# Substitutions in a minibinder against an Lrp/AsnC family regulator

The binder covers a surface of helices, strands and loops on an Lrp/AsnC family transcriptional regulator from Gammaproteobacteria. An acidic helical face there lies beside a strand that runs into a partly hydrophobic loop. The binder has 67 residues and reaches this surface with two helices.

Target sequence: MDKLDQRLLALLSENGRESVTVLAQKLSVSRATVQERMRRLEKQQVIQGYTIRFAADYLNTRVVAHVLIATDQKQPAQLNRQIEKIPAVKALYSISGEYDIFAVVQEETTADLDRQIDRLAELEGVRRTLTSVVLSKKFER

Starting binder sequence: SRRRELEVLERQYRNFAEMARGRIARLERRARREGPAPYEDELAELRRILQQARIYAAELREERRRQ

This is the structural model for those sequences.
């Protein structure tokens, strides 16, 4: 990864729809060079895809819970693998303190969210859970 | 529109309140059968969620009424 690649990635991070012509201008290289570099970065999985940045009020149609999980500690790797199979769990962390695991659960409706929280609580190895609901997301960096 | 934005947010907070109320009821039934200790922290959190969501929904309803 050279400095040209780093600059190209920075520009695409600001505007993923920036034209190849404008990218080439900003980088002082040919359009062909920009295209070749983009293809290589995509093939190498440095660029895994392009996505969109949603307005905050659009994102507020999703519902999120933060679930703390206390485990019996007998089978921690097995429990982690079971939780990984749940698509609604968007992040999973091992944490310190009174609880052992922190899960971020996201669904489209509160009914679905409720079911996923129950599903987590019923997994073998889970002693208890503590759930907080995200009432609103103020920002994310 | 502003009025529509307030309607969406109010509904979301009402849905959270209903979810919390349902979860409280289920856990209270378990606590009566099994003893309260394992459920005390979660019930306290759910009661805070219920109260907070109802307050926010009421505030948004009042603001929407002014629109």
């Amino acid at each position: 990864m050279d400095k040209l690649d780093q600059r190209l990635l920075a520009l695409l991070s600001e505007n993923g729809r920036e034209s190849v012509t404008v990218l080439a201008q900003k980088l002082s290289v040919s359009r062909a060079t920009v295209q070749e570099r983009m293809r290589r970065l995509e093939k190498q999985q440095v660029i895994q895809g392009y996505t969109i940045r949603f307005a905050a009020d659009y994102l507020n149609t999703r519902v999120v819970a933060h679930v703390l999980i206390a485990t019996d500690q007998k089978q921690p790797a097995q429990l982690n693998r079971q939780i990984e199979k749940i698509p609604a769990v968007k992040a999973l962390y091992s944490i310190s303190g009174e609880y052992d695991i922190f899960a971020v659960v996201q669904e489209e409706t509160t009914a679905d969210l409720d079911r996923q929280i129950d599903r987590l609580a019923e997994l073998e190895g889970v002693r208890r859970t503590l759930t907080s609901v995200v009432l609103s997301k103020k920002f994310e960096r | 529109s502003r009025r529509r934005e307030l309607e969406v947010l109010e509904r979301q907070y009402r849905n959270f309140a209903e979810m919390a109320r349902g979860r409280i009821a289920r856990l209270e039934r378990r606590a009566r059968r099994e003893g309260p200790a394992p459920y005390e922290d979660e019930l306290a959190e759910l009661r805070r969620i219920l109260q907070q969501a109802r307050i926010y929904a009421a505030e948004l309803r009042e603001e929407r009424r002014r629109q």

All structures and effects on binding described here are computational predictions, not measurements. Every substitution is in the binder, and each design is compared with the reference, the best design up to that point.

## Leu16 and Lys23

Leucine in place of Phe16, with lysine in place of Arg23, is predicted to impair binding severely. In the reference, both sit on the first helix: Phe16 rests against target Val63, Thr110, Val133 and Leu135, and Arg23 forms salt bridges with target Asp114 and Asp118. Lysine keeps the charge but offers fewer hydrogen bonds. The design has no reliable placement on the target, so the cause is uncertain.

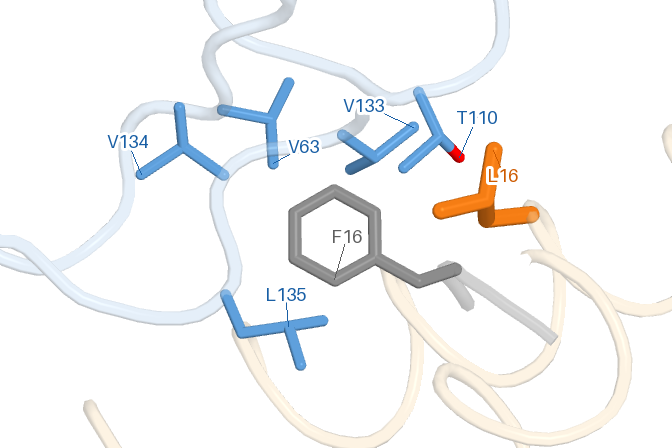
Leucine in place of Phe16 near target Val63, Thr110, Val133 and Leu135, with the old side chain gray, the new one orange and target residues blue. These views use one predicted model apiece and draw its polar contacts as dashes; the description keeps to bonds found in a majority of the models.

## Ile5, Gln42 and Ser45

Isoleucine in place of Glu5, glutamine in place of Glu42 and serine in place of Glu45 are predicted to impair binding greatly. No dependable complex emerges, although a like charge near target Asp57 is removed. From the second helix, Glu42 only grazes the target strand, while Glu45 contacts its Leu130 and hydrogen-bonds to Ser132. Serine may be too short to do so.

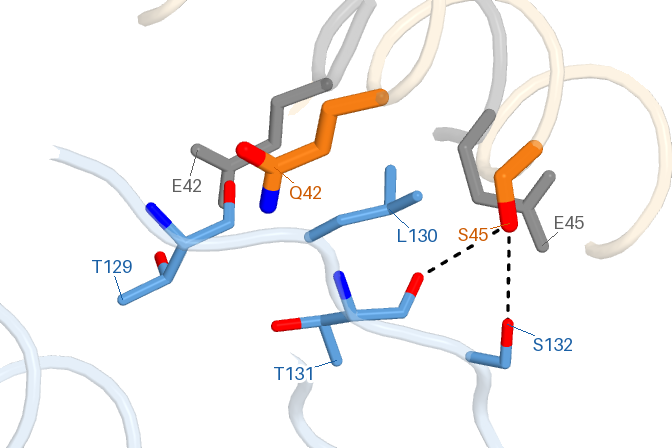
Serine in place of Glu45 and glutamine in place of Glu42, beside target Thr129 to Ser132.

## Ile42 and Asn45

With isoleucine in place of Glu42 and asparagine in place of Glu45, binding is predicted to be heavily impaired, and the docking is again uncertain. Isoleucine's side chain cannot hydrogen-bond to the strand, and asparagine shortens the reach from position 45.

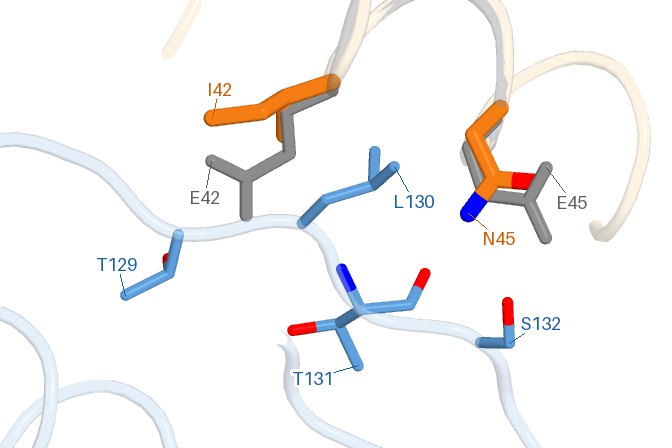
Asparagine in place of Glu45 and isoleucine in place of Glu42, laid onto the reference pose beside target Thr129 to Ser132.

## Ile16, Glu37 and Asp42

Isoleucine in place of Phe16, glutamate in place of Ala37 and aspartate in place of Glu42 are predicted to improve binding greatly. Asp42 settles against target Thr129 and Leu130 and hydrogen-bonds to the Thr131 backbone. Ile16 keeps only the contact with target Val133, and Glu37, in the binder's loop, makes no lasting contact. The shorter acid's fit to the strand is a plausible cause, though it is not isolated. This design becomes the reference.

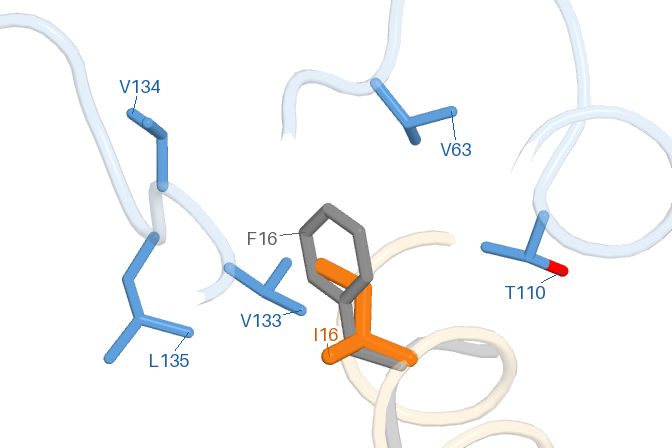
Isoleucine in place of Phe16, near target Val63, Thr110 and Val133 to Leu135.

## Met38 and Asn42

Methionine in place of Pro38 and asparagine in place of Asp42 are predicted to impair binding. Asn42 keeps the backbone hydrogen bond but loses target Thr129, and binder Asp41 loses its salt bridge to target Arg128. Met38, like proline, hardly reaches the target, but it may loosen the binder's loop.

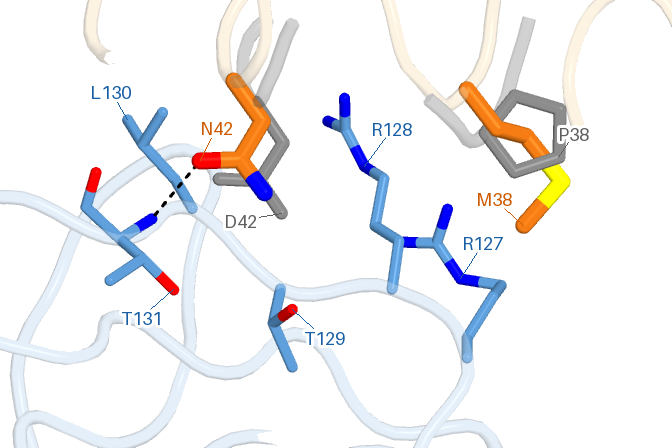
Asparagine in place of Asp42 and methionine in place of Pro38, beside target Arg127 to Thr131.

## Phe13 and Thr16

Phenylalanine in place of Tyr13, alongside threonine in place of Ile16, is predicted to impair binding sharply. No trustworthy arrangement is found. The first substitution removes the hydroxyl available to bond with the target Leu135 backbone, and the second puts a polar group where isoleucine met target Val133.

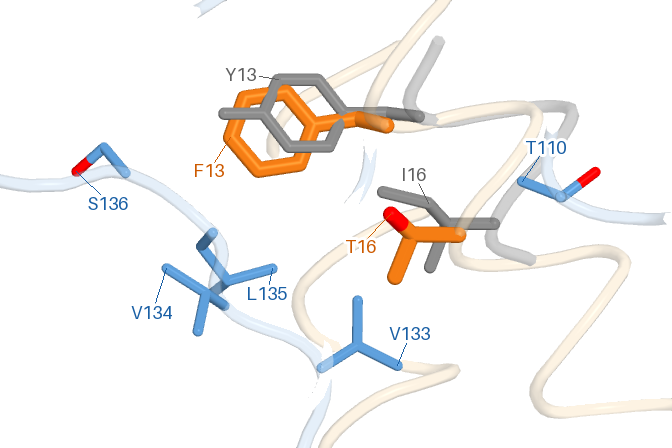
Threonine in place of Ile16 and phenylalanine in place of Tyr13, near target Thr110 and Val133 to Ser136.

## Gln26 and Arg42

For glutamine in place of Arg26 and arginine in place of Asp42, the prediction is severely impaired binding, with no settled position on the target. Glutamine cannot reproduce Arg26's salt bridges to target Asp114 and Asp118, and a long cation probably fits poorly where aspartate met the strand.

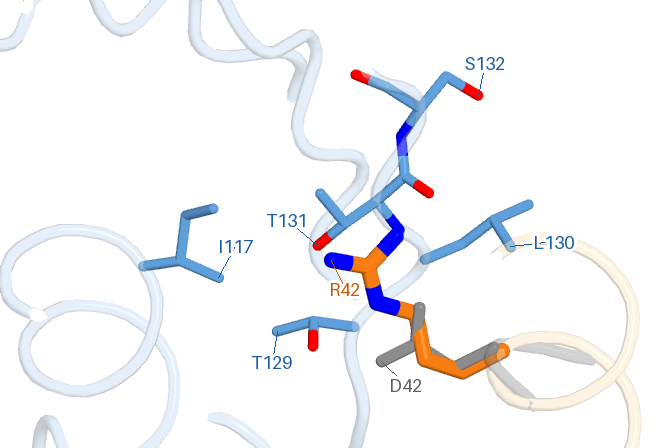
Arginine in place of Asp42, laid onto the reference pose near target Ile117 and Thr129 to Ser132.

## Asp12, Gln45 and Ala65

Aspartate in place of Gln12, glutamine in place of Glu45 and alanine in place of Arg65 are predicted to impair binding greatly. The complex is too uncertain to interpret. Gln12 donates hydrogen bonds to the backbone of target Asn60 and Arg62, which aspartate's side chain cannot do. Gln45 preserves glutamate's length, and Arg65 has no stable contact to lose.

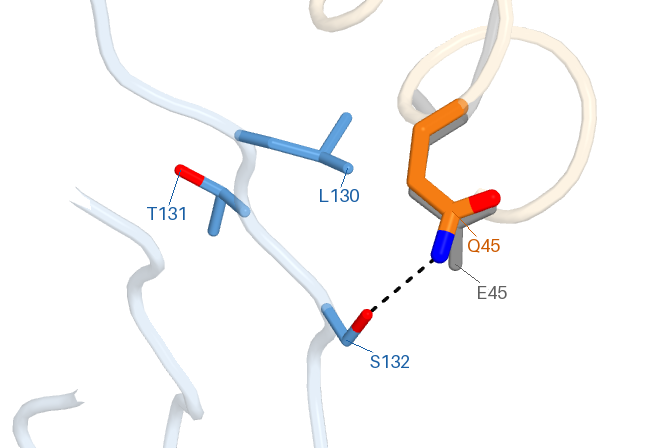
Glutamine in place of Glu45, beside target Leu130 to Ser132.

## Met23, Ile52 and Phe56

Methionine in place of Arg23, isoleucine in place of Gln52 and phenylalanine in place of Tyr56 are predicted to impair binding strongly, and they yield no credible pose. Gln52 and Tyr56 lie against target Leu135, which should suit hydrophobic replacements, so the loss of Arg23's salt bridges is the likelier cause.

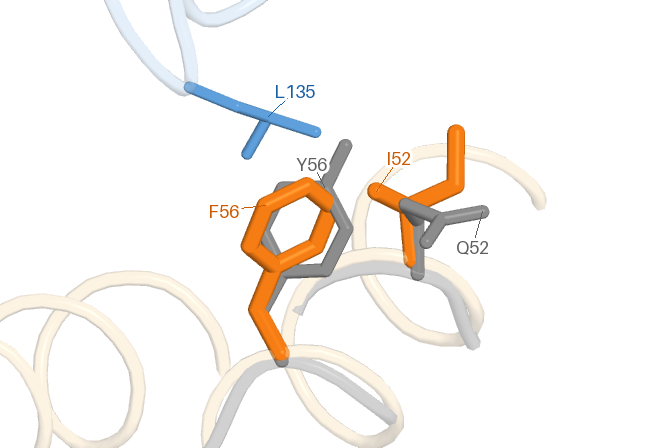
Phenylalanine in place of Tyr56 and isoleucine in place of Gln52, laid onto the reference pose at target Leu135.

## Asp38, Ser42 and Tyr49

A large impairment of binding is predicted for aspartate in place of Pro38, serine in place of Asp42 and tyrosine in place of Ile49. The binder's position is unresolved. Serine gives up the carboxylate at the strand, and tyrosine may crowd the spot where Ile49 meets target Ser132 and Val133.

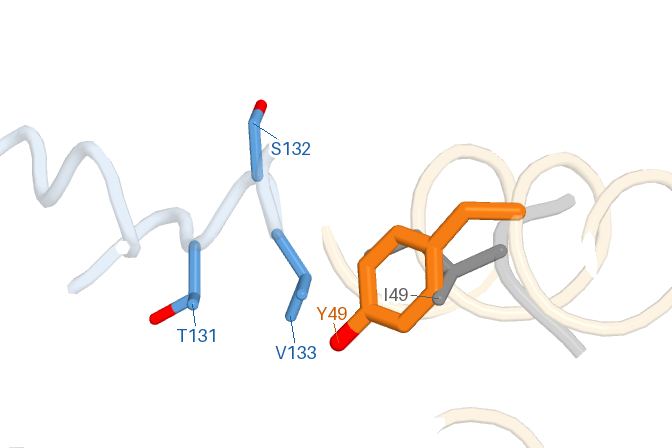
Tyrosine in place of Ile49, beside target Thr131 to Val133.

## Met16, Tyr23 and Asn41

Methionine in place of Ile16, tyrosine in place of Arg23 and asparagine in place of Asp41 are predicted to impair binding severely, without a convincing complex. Beyond altering the contact with target Val133, they remove the charges that pair with target Asp114, Asp118 and Arg128.

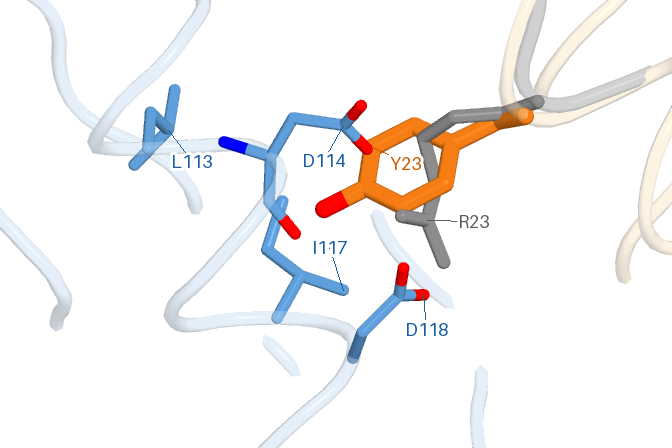
Tyrosine in place of Arg23, laid onto the reference pose near target Leu113, Asp114, Ile117 and Asp118.

## Leu13, Gln38 and Val52

Leucine in place of Tyr13, glutamine in place of Pro38 and valine in place of Gln52 are predicted to impair binding. Leu13 and Val52 still touch target Leu135, and Gln38 stays peripheral. The lost hydrogen bond from Tyr13 to the Leu135 backbone may contribute, as may the loss of proline's rigidity.

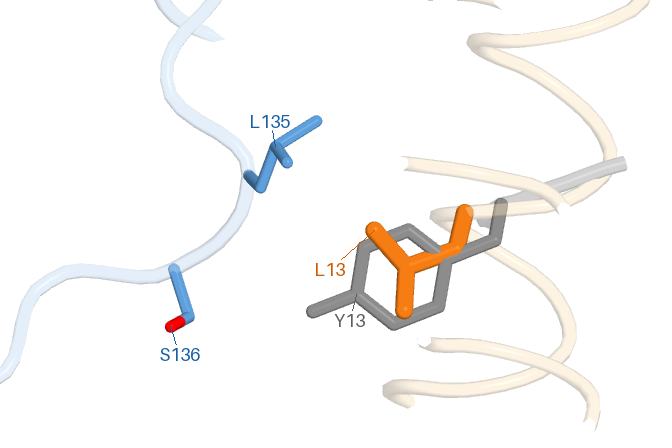
Leucine in place of Tyr13, beside target Leu135 and Ser136.

## Arg12 and Arg34

Arginine in place of both Gln12 and Glu34 is predicted to improve binding. Arg12 keeps the backbone hydrogen bonds to target Asn60 and Arg62 and extends them to Val134 and Leu135. Arg34 forms a salt bridge with target Glu122, where glutamate had no regular partner, and binder Arg30 takes over from Arg26 at target Asp118. Either substitution could account for the gain, and both enter the reference.

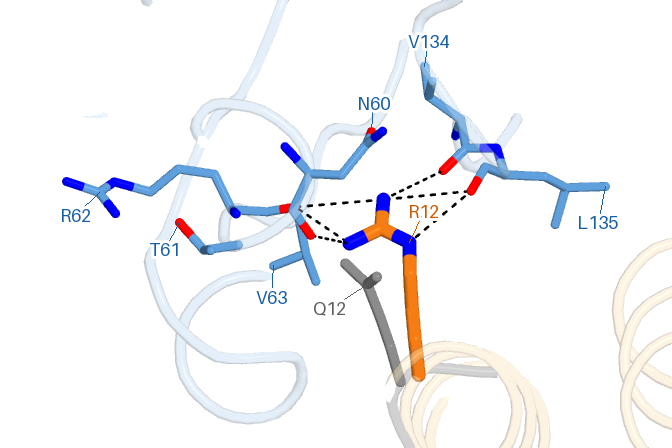
Arginine in place of Gln12, near target Asn60 to Val63, Val134 and Leu135.

## Ala13, Leu16 and Gln45

Alanine in place of Tyr13, leucine in place of Ile16 and glutamine in place of Glu45 are predicted to leave binding essentially unchanged. Ala13 loses target Leu135, while Leu16 adds target Thr110 and Gln45 hydrogen-bonds to target Ser132 and the Thr131 backbone. These effects may cancel. Neither Tyr13 nor Glu45 is indispensable here, and Leu16 is tolerated, but the reference stands.

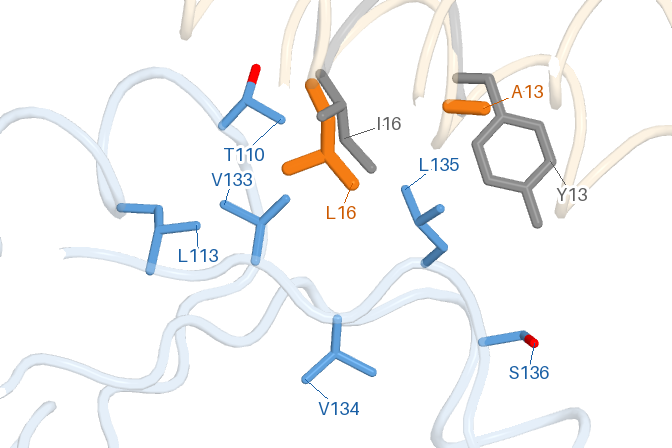
Leucine in place of Ile16 and alanine in place of Tyr13, near target Thr110, Leu113 and Val133 to Ser136.

## Leu20, Ile43 and Gln45

Binding is predicted to improve with leucine in place of Ala20, isoleucine in place of Leu43 and glutamine in place of Glu45. Gln45 again bonds to target Thr131 and Ser132, plausibly because its amide can both donate and accept hydrogen bonds. Leu20 only brushes target Val133 and Ile43 makes no consistent contact, though either could adjust how the helices pack. All three are carried into the reference.

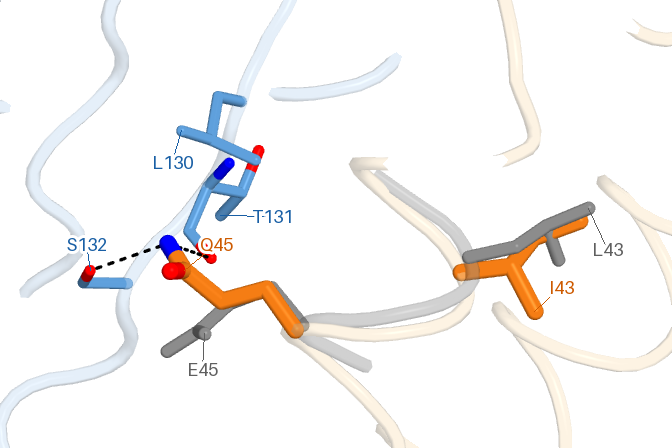
Glutamine in place of Glu45 and isoleucine in place of Leu43, with target Leu130 to Ser132.

## Lys12, Ile19 and Gln37

Lysine in place of Arg12, isoleucine in place of Met19 and glutamine in place of Glu37 are predicted to impair binding greatly. Lys12 bonds only to the target Asn60 backbone, losing Arg62 and Leu135, and binder Arg34 loses target Glu122. Ile19 retains methionine's contacts with target Thr110 and Asp114, while Gln37 gives up a faint one with target Arg128. Charge alone appears insufficient at position 12.

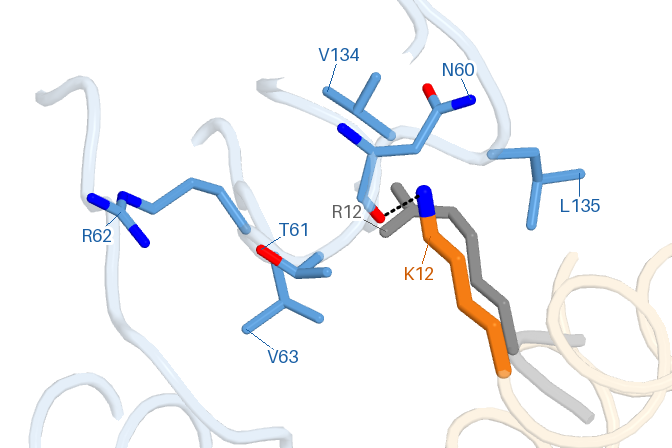
Lysine in place of Arg12, near target Asn60 to Val63, Val134 and Leu135.

## The resulting design

The best design carries Arg12, Ile16, Leu20, Arg34, Glu37, Asp42, Ile43 and Gln45. It is predicted to bind far better than the starting design, with a confidently modelled interface.

Final binder sequence: SRRRELEVLERRYRNIAEMLRGRIARLERRARRRGPEPYEDDIAQLRRILQQARIYAAELREERRRQ

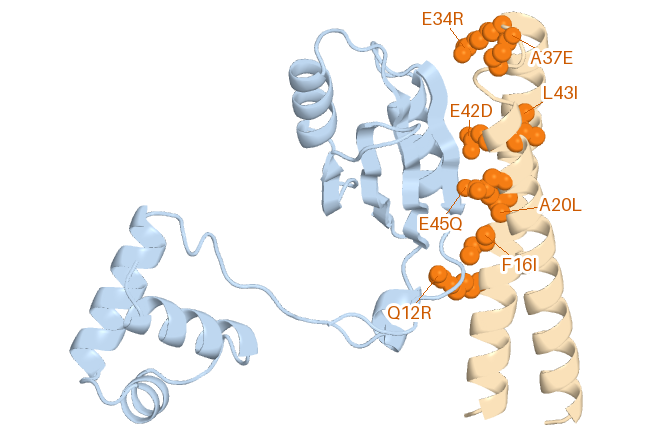
The final complex, with the target pale blue, the binder pale orange and side chains that differ from the start as orange spheres.

## What the target wants from a binder

No substitution is tested alone, so these preferences are inferences. On the first helix, the predictions favor arginine at position 12, whose guanidinium can bridge several target backbone groups. They also favor arginines at 23, 26, 30 and 34 facing target Asp114, Asp118 and Glu122. On the second helix, they favor a short acid at 42 and a longer amide at 45 to hydrogen-bond along target Thr129 to Ser132.

Hydrophobic contact completes the interface. Binder Tyr13, Ile16, Ile49, Gln52 and Tyr56 gather around target Leu135, and Met19 covers target Thr110. Position 16 does not need an aromatic ring.

The predictions disfavor designs with lysine or aspartate at 12, short side chains at 45 or bulk at 49, as well as those that replace Arg23, Arg26, Pro38 or Asp42.